# Shaping a minibinder for a phage head-tail adapter protein

Target, a phage head-tail adapter protein from an unclassified Sphingobium (possibly one domain of it): MSFEPDELDAIHAEFAEPITYTGAGLTAEPITAIPSETDAGAFLGPGKTAKRMTFEIRIVDLPGRPRKGDRIVHETGNWTVIEPDRHRSIDAWILTVEESAP

Starting binder, 88 residues: SINYKAYTEKEAEKALFELIEEAEILEAEFNKAKAKGDKKKIAKIIEKLNPIFKNLMDLMKAHKNAKKIDKKEAKDSMYMIVPVKQAA

This is the structural model for those sequences.
Amino acid sequence: MSFEPDELDAIHAEFAEPITYTGAGLTAEPITAIPSETDAGAFLGPGKTAKRMTFEIRIVDLPGRPRKGDRIVHETGNWTVIEPDRHRSIDAWILTVEESAP
Amino acid sequence: SINYKAYTEKEAEKALFELIEEAEILEAEFNKAKAKGDKKKIAKIIEKLNPIFKNLMDLMKAHKNAKKIDKKEAKDSMYMIVPVKQAA
Repeated sequence: MSFEPDELDAIHAEFAEPITYTGAGLTAEPITAIPSETDAGAFLGPGKTAKRMTFEIRIVDLPGRPRKGDRIVHETGNWTVIEPDRHRSIDAWILTVEESAP
Repeated sequence: SINYKAYTEKEAEKALFELIEEAEILEAEFNKAKAKGDKKKIAKIIEKLNPIFKNLMDLMKAHKNAKKIDKKEAKDSMYMIVPVKQAA
């Protein structure tokens, strides 16, 4: 127990960036999340590969469950949650997002 | 302890690659040892993973702004190590 939470907290502290989150009981609340951008592969066909963006947020930082439609503001832009996934092994939500209007 | 602050960006990139490779090898050995129920080997693998995790963290802290350092791969390796240690 003791070293597992310390390791996860150390990872979050090193990689997480400021965001504002709306949803799960929060309204434009400043929290931290780890942004990750991955290639979505041939999802849109050759030469039209869409970037897949996720935000990893510690479970303890959200008072409720994130849902489709929740909003994230980050330095990269405005994002809307399309798929929340709970990852218990890292005590975090991994939120797949799409770009949205302000 | 390793003084990663003295590393050039190129040396840090190489060190990161080696840490990631070593972690991946140990994960593969862990999966084999777990399938066999070899608790002594699992414990030795965990002993080797602890310093790799520390070195990854120290390297990232020392080279936080380096452009050639793949922070995503470093983070992924650390996240791989944590659940391996939990499963033991």

The site centers on a helical stretch of the target with nonpolar L8, A10, I11 and F15 between acidic E7 and E14. Beside it lie strand residues I34 and E56 and loop residues S89 and I90. The binder meets this surface with its second and third helices.

All structures and outcomes here are computed, and none is measured in a laboratory. Each mutant is built on and compared with the baseline, the best design so far.

## The binder's outer positions and the target loop

Q: What does A66L + S77A do to the starting binder?

A: It is predicted to boost binding and becomes the baseline. Neither position, both in helix 3, touches the target steadily before or after, but binder K64 gains a salt bridge to target E14. Leucine and alanine both suit helices, so the effect may be indirect.

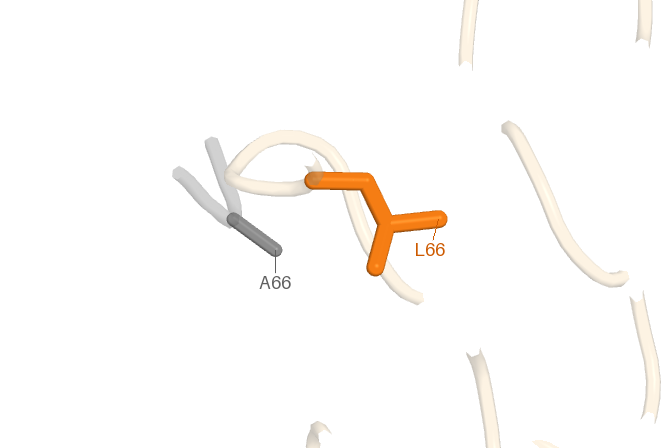
A66L, with no target residue near enough to draw; close-ups show old side chains in gray, new ones in orange and target residues in blue. The close-ups each come from a single predicted structure, whose polar contacts are dashed; the discussion ignores those that don't recur across predictions.

Q: How does F53D + Q86W fare?

A: It is predicted to diminish binding sharply, with no reliable placement on the target. Binder F53 rests on target E7 and I11 in the baseline, while Q86 only grazes target S89. Replacing a nonpolar ring with an acid beside E7 is a plausible cause, though the bulky tryptophan may contribute.

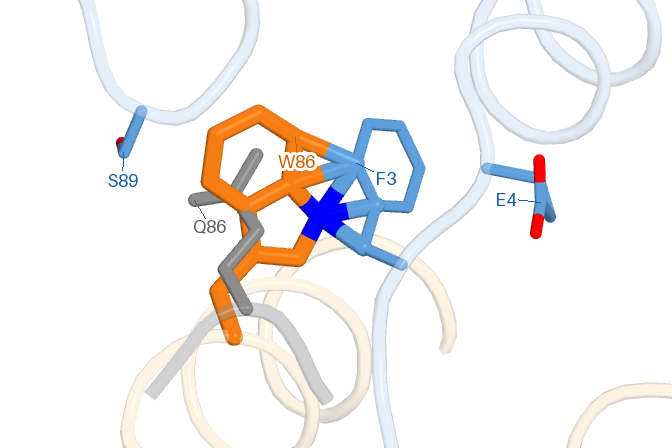
Q86W with target F3, E4 and S89.

Q: What follows from E29K + P51V?

A: Predicted binding is essentially unchanged, so the baseline stays. These positions, in helices 1 and 2, lack steady target contacts in either version, which may be why a charge reversal and the loss of a proline pass unnoticed.

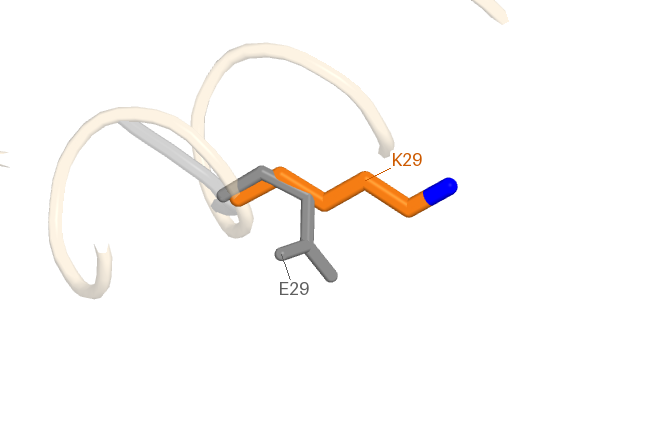
E29K, with no target residue within drawing range.

Q: What about M80A + P83L?

A: This mutant is predicted to boost binding greatly and is carried forward. Binder position 80 stays off the target, L83 lies against target S89 as the proline does, and binder V82 adds contact with target E7. Proline lacks the backbone hydrogen that helices need, so replacing it may steady helix 3, although M80A could share the credit.

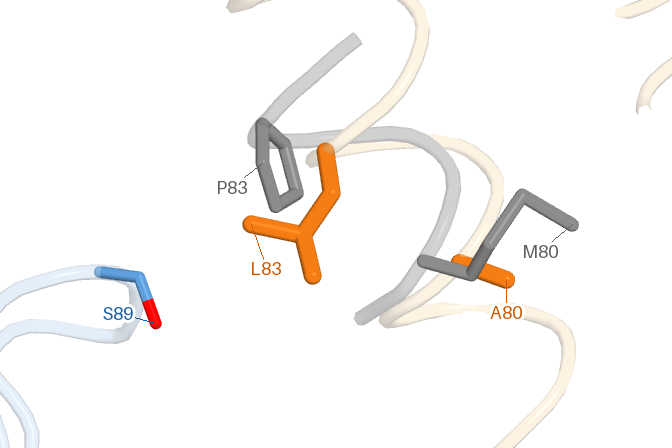
P83L and M80A with target S89.

## The face over the target helix

Q: How does N50H + F53I compare with the baseline?

A: A large drop in binding is predicted. In helix 2, H50 loses the asparagine's faint contact with target E7, and I53 only brushes target E7 and I11. Binder M57 also slips off target E14. Isoleucine is nonpolar but seems unable to cover the surface that the phenyl ring does.

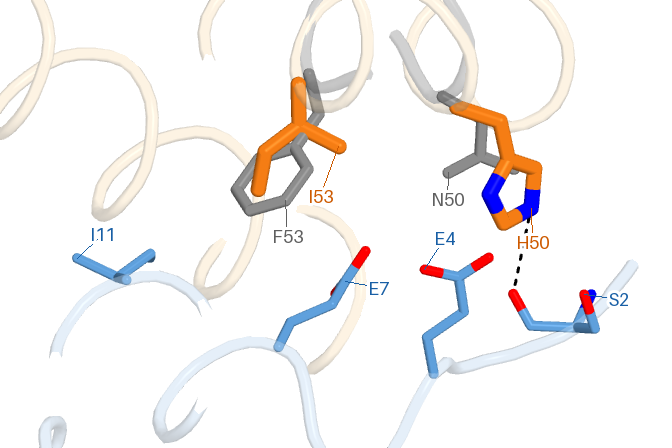
F53I and N50H with target S2, E4, E7 and I11.

Q: What happens with M60L + V82M?

A: These conservative substitutions are predicted to diminish binding greatly. Binder position 60 still meets target E14 and F15, and position 82 still meets target E7 and L8. The contacts do not explain the loss.

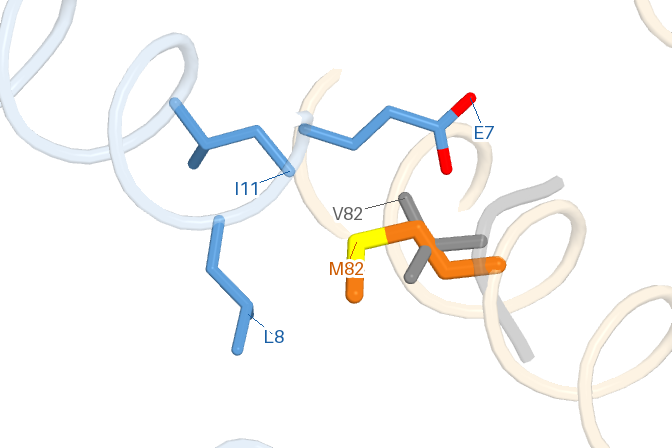
V82M with target E7, L8 and I11.

Q: What is the effect of M57R + K71M?

A: The pair is predicted to diminish binding. Binder R57 keeps target A10 and E14 but loses the methionine's contact with target I11. M71 sits more fully on target F15, and binder K61 gains a backbone hydrogen bond to target E14. Those gains apparently fail to offset the lost nonpolar contact.

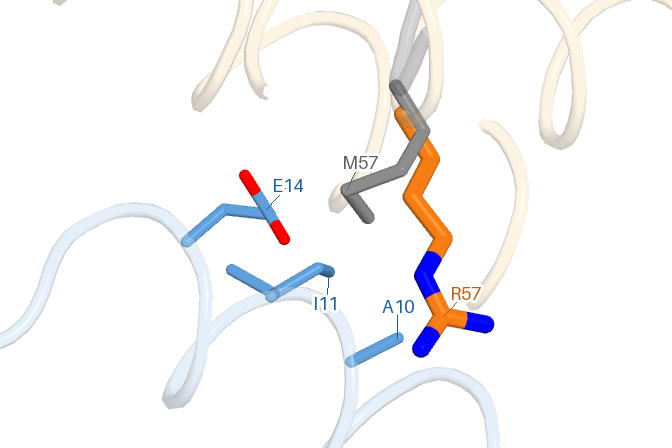
M57R with target A10, I11 and E14.

Q: And M57E + K64I?

A: Predicted binding falls. Binder E57 gives up target A10 and I11 and puts a negative charge near target E14, while I64 cannot keep the lysine's salt bridge to that glutamate. Both changes look ill suited to an acidic neighbor, despite new contacts from binder F53 and K61.

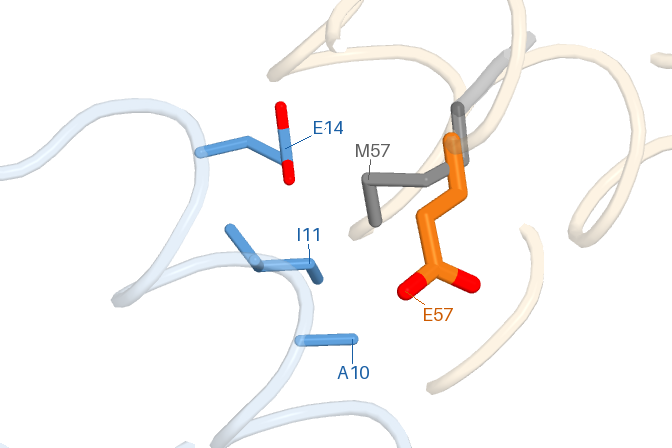
M57E with target A10, I11 and E14.

Q: Where does Y79H + V82M lead?

A: It is predicted to diminish binding severely, leaving no dependable bound arrangement. In the baseline, binder Y79 on helix 3 lies against target L8, I11 and I90 and hydrogen-bonds to target E56. The smaller, more polar histidine may fill that space poorly, but V82M also appears in an earlier steep loss.

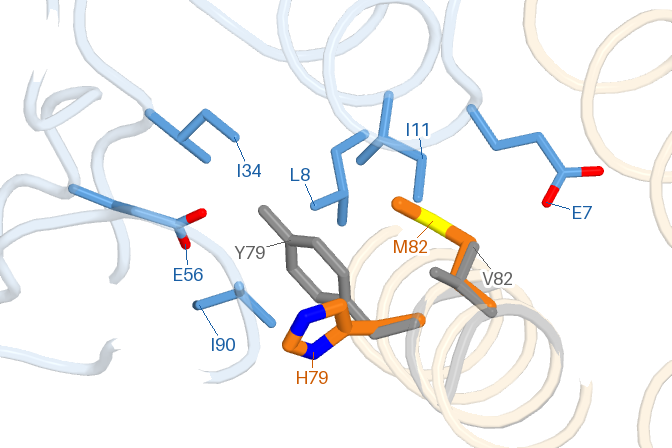
Y79H and V82M, overlaid on the baseline's pose, with target E7, L8, I11, I34, E56 and I90.

Q: What does F53K + M78V do?

A: Binding is predicted to fall steeply, and the binder's position becomes uncertain. Binder F53 and M78 both cover target I11 in the baseline, with M78 also reaching target F15. A charged lysine and a short valine probably leave this nonpolar patch poorly covered.

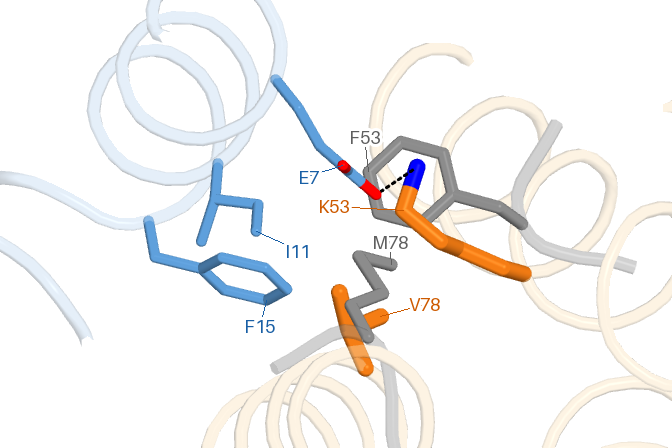
M78V and F53K with target E7, I11 and F15.

## From the target loop to F15

Q: How does D70F + L83I turn out?

A: It is predicted to boost binding and takes over as the baseline. Binder I83 retains target S89 and adds target I90, a suitable nonpolar partner. Position 70 makes no steady contact either way. At target E14, binder K61 gains a salt bridge and K67 a backbone hydrogen bond, while M60 loses touch. Removing an acid might help on this acidic target, but neither substitution is tested alone.

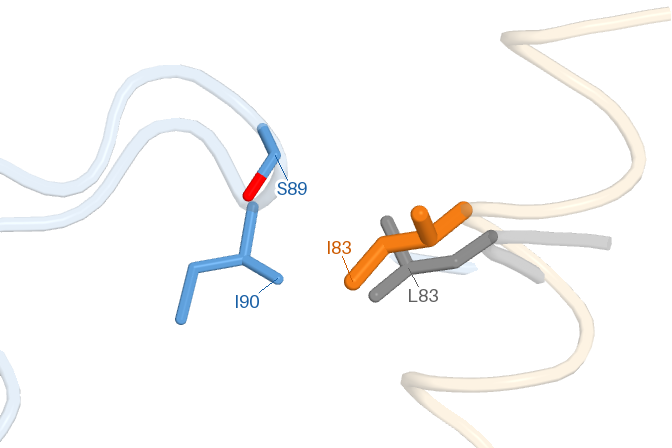
L83I with target S89 and I90.

Q: What comes of F53L + M60R?

A: The substitutions are predicted to diminish binding. Binder L53 keeps target E7 but loses target I11. R60 stays on target F15 and forms a salt bridge and backbone hydrogen bond with target E14, while binder K61 and K67 lose bonds to that residue. The arginine seems to replace existing interactions more than add to them.

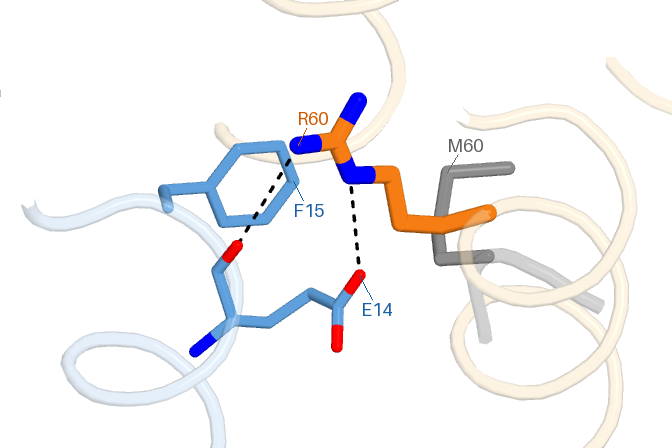
M60R with target E14 and F15.

Q: How about M78Q + Y79L?

A: A major loss of binding is predicted, with no trustworthy docking. Glutamine brings a polar amide to the binder position that covers target I11 and F15. Leucine lacks the tyrosine's ring and the hydroxyl that bonds to target E56. Either could undermine the center of the interface.

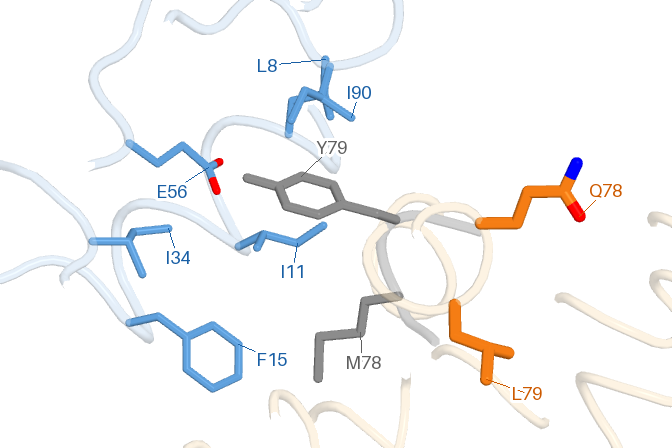
Y79L and M78Q, overlaid on the baseline's pose, with target L8, I11, F15, I34, E56 and I90.

Q: What results from M57F + I83L?

A: This mutant is predicted to diminish binding. Binder L83 loses target I90, and F57 keeps target A10 and E14 but misses target I11. Arginine and glutamate at 57 also miss I11, suggesting that methionine's flexible, nonpolar chain fits especially well.

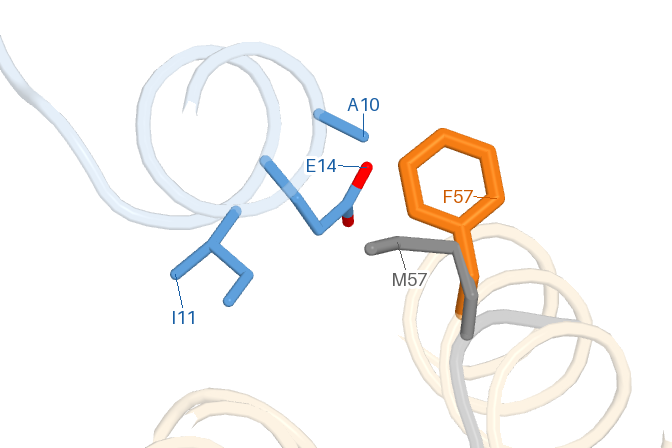
M57F with target A10, I11 and E14.

## Around the target's acidic residues

Q: What does K67H + Y79M change?

A: It is predicted to diminish binding substantially. Binder M79 keeps target L8, I11 and I90 but loses target E56. H67 hydrogen-bonds to target E14 without the lysine's salt bridge, and binder K61 loses its bridge too. Binder K71 shifts from the backbone of target P35 to target F15 and E17. The lost polar interactions may outweigh the new ones.

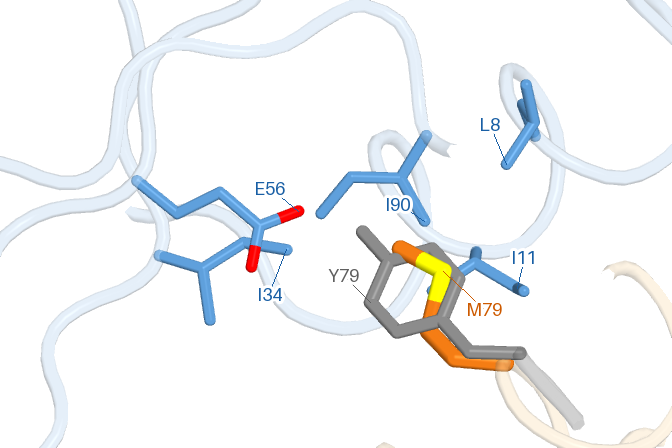
Y79M with target L8, I11, I34, E56 and I90.

Q: How does F53H + Y79F perform?

A: Weaker binding is predicted. Binder F79 keeps the tyrosine's packing and adds target I34, but has no hydroxyl for target E56. H53 holds target I11 and loses target E7. Keeping rings at both positions is evidently not enough, though the blame cannot be divided.

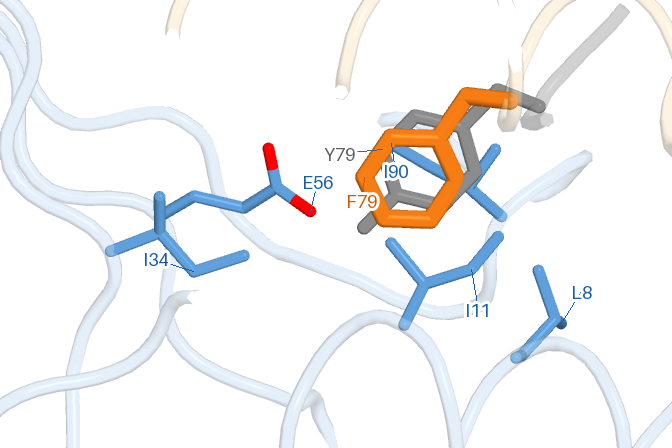
Y79F with target L8, I11, I34, E56 and I90.

Q: What happens with F53D + K61Y?

A: The pair is predicted to diminish binding heavily. Binder D53 abandons target I11 and sets its charge near target E7, where repulsion is likely. Y61 trades a salt bridge with target E14 for a glancing touch. Binder M57 also loses target A10, I11 and E14, suggesting that helix 2 shifts.

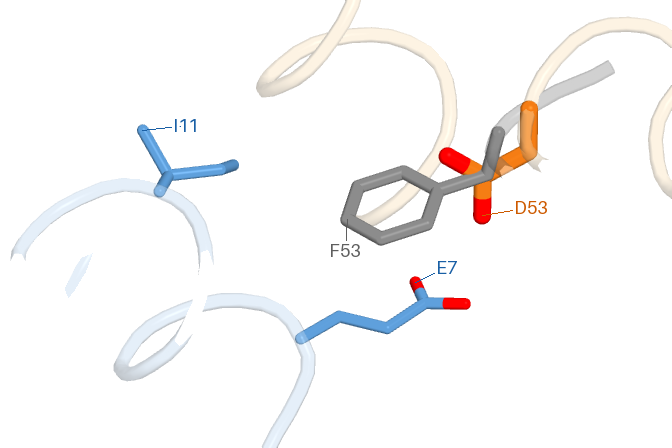
F53D with target E7 and I11.

Q: What is the outcome of Y79V + K85Y?

A: Predicted binding declines. The short V79 only skims target I11 and I90, losing target L8 and E56, and binder Y85 gives up the salt bridge to target E7. The contacts do not explain why the drop is milder than for the mutant carrying Y79M.

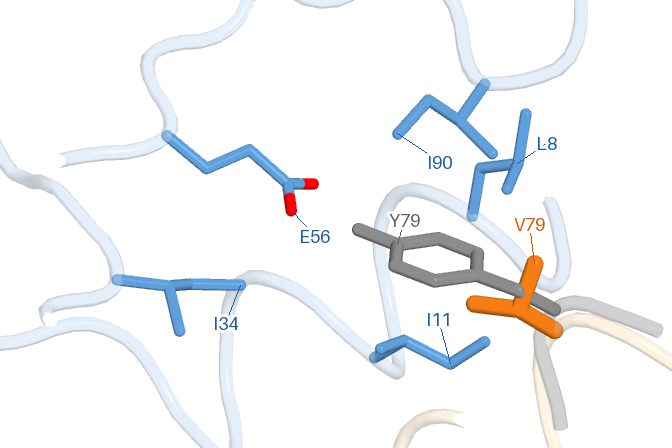
Y79V with target L8, I11, I34, E56 and I90.

Q: And K61A + K75L?

A: Predicted binding holds about level, and the baseline is kept. Binder A61 loses the salt bridge to target E14, and L75 loses the one to target E56 while still covering target F15 and I34. These bridges appear dispensable together, perhaps because other binder residues serve both glutamates.

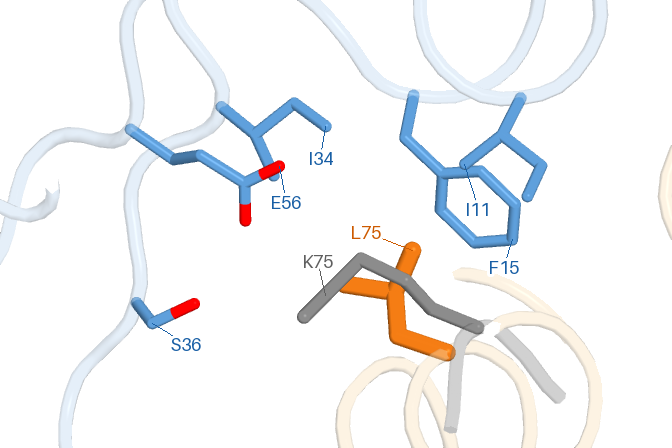
K75L with target I11, F15, I34, S36 and E56.

## The whole interface

The best design carries A66L + D70F + S77A + M80A + P83I. It is predicted to bind far better than the start, with a confidently modelled interface.

Its sequence: SINYKAYTEKEAEKALFELIEEAEILEAEFNKAKAKGDKKKIAKIIEKLNPIFKNLMDLMKAHKNLKKIFKKEAKDAMYAIVIVKQAA

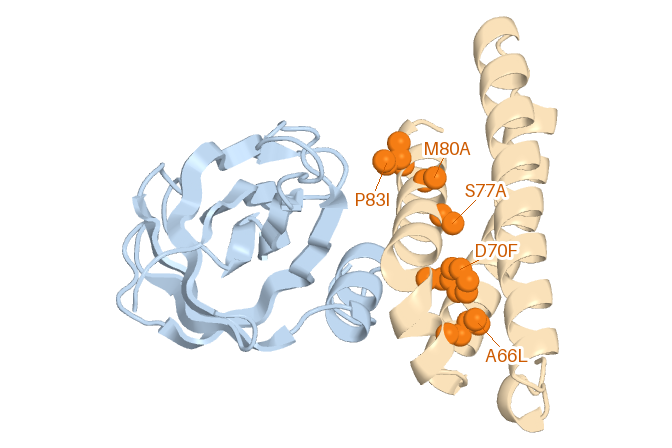
The final complex, with the target in pale blue, the binder in pale orange and side chains that differ from the start as orange spheres.

Because the substitutions come in pairs, the preferences at single positions are inferences. The predictions favor close nonpolar cover of target L8, I11 and F15. On the binder, that means a phenyl ring at 53, flexible methionines at 57, 60 and 78, and a compact valine at 82. Tyrosine at 79 combines packing with a hydrogen bond to target E56, and isoleucine at 83 reaches both target S89 and I90.

Around this core, the predictions favor binder lysines at 64 and 67 for target E14 and at 85 for target E7. The charges at 61 and 75 look optional, with leucine at 75 preserving the nonpolar contacts. Helix-friendly residues along helix 3 may help even where they do not touch the target.

The predictions disfavor acids at binder 53 or 57, shorter or polar side chains at 78, and proline at 83. Every mutant that replaces F53, M57 or Y79 is predicted to diminish binding, even when it makes new contacts elsewhere.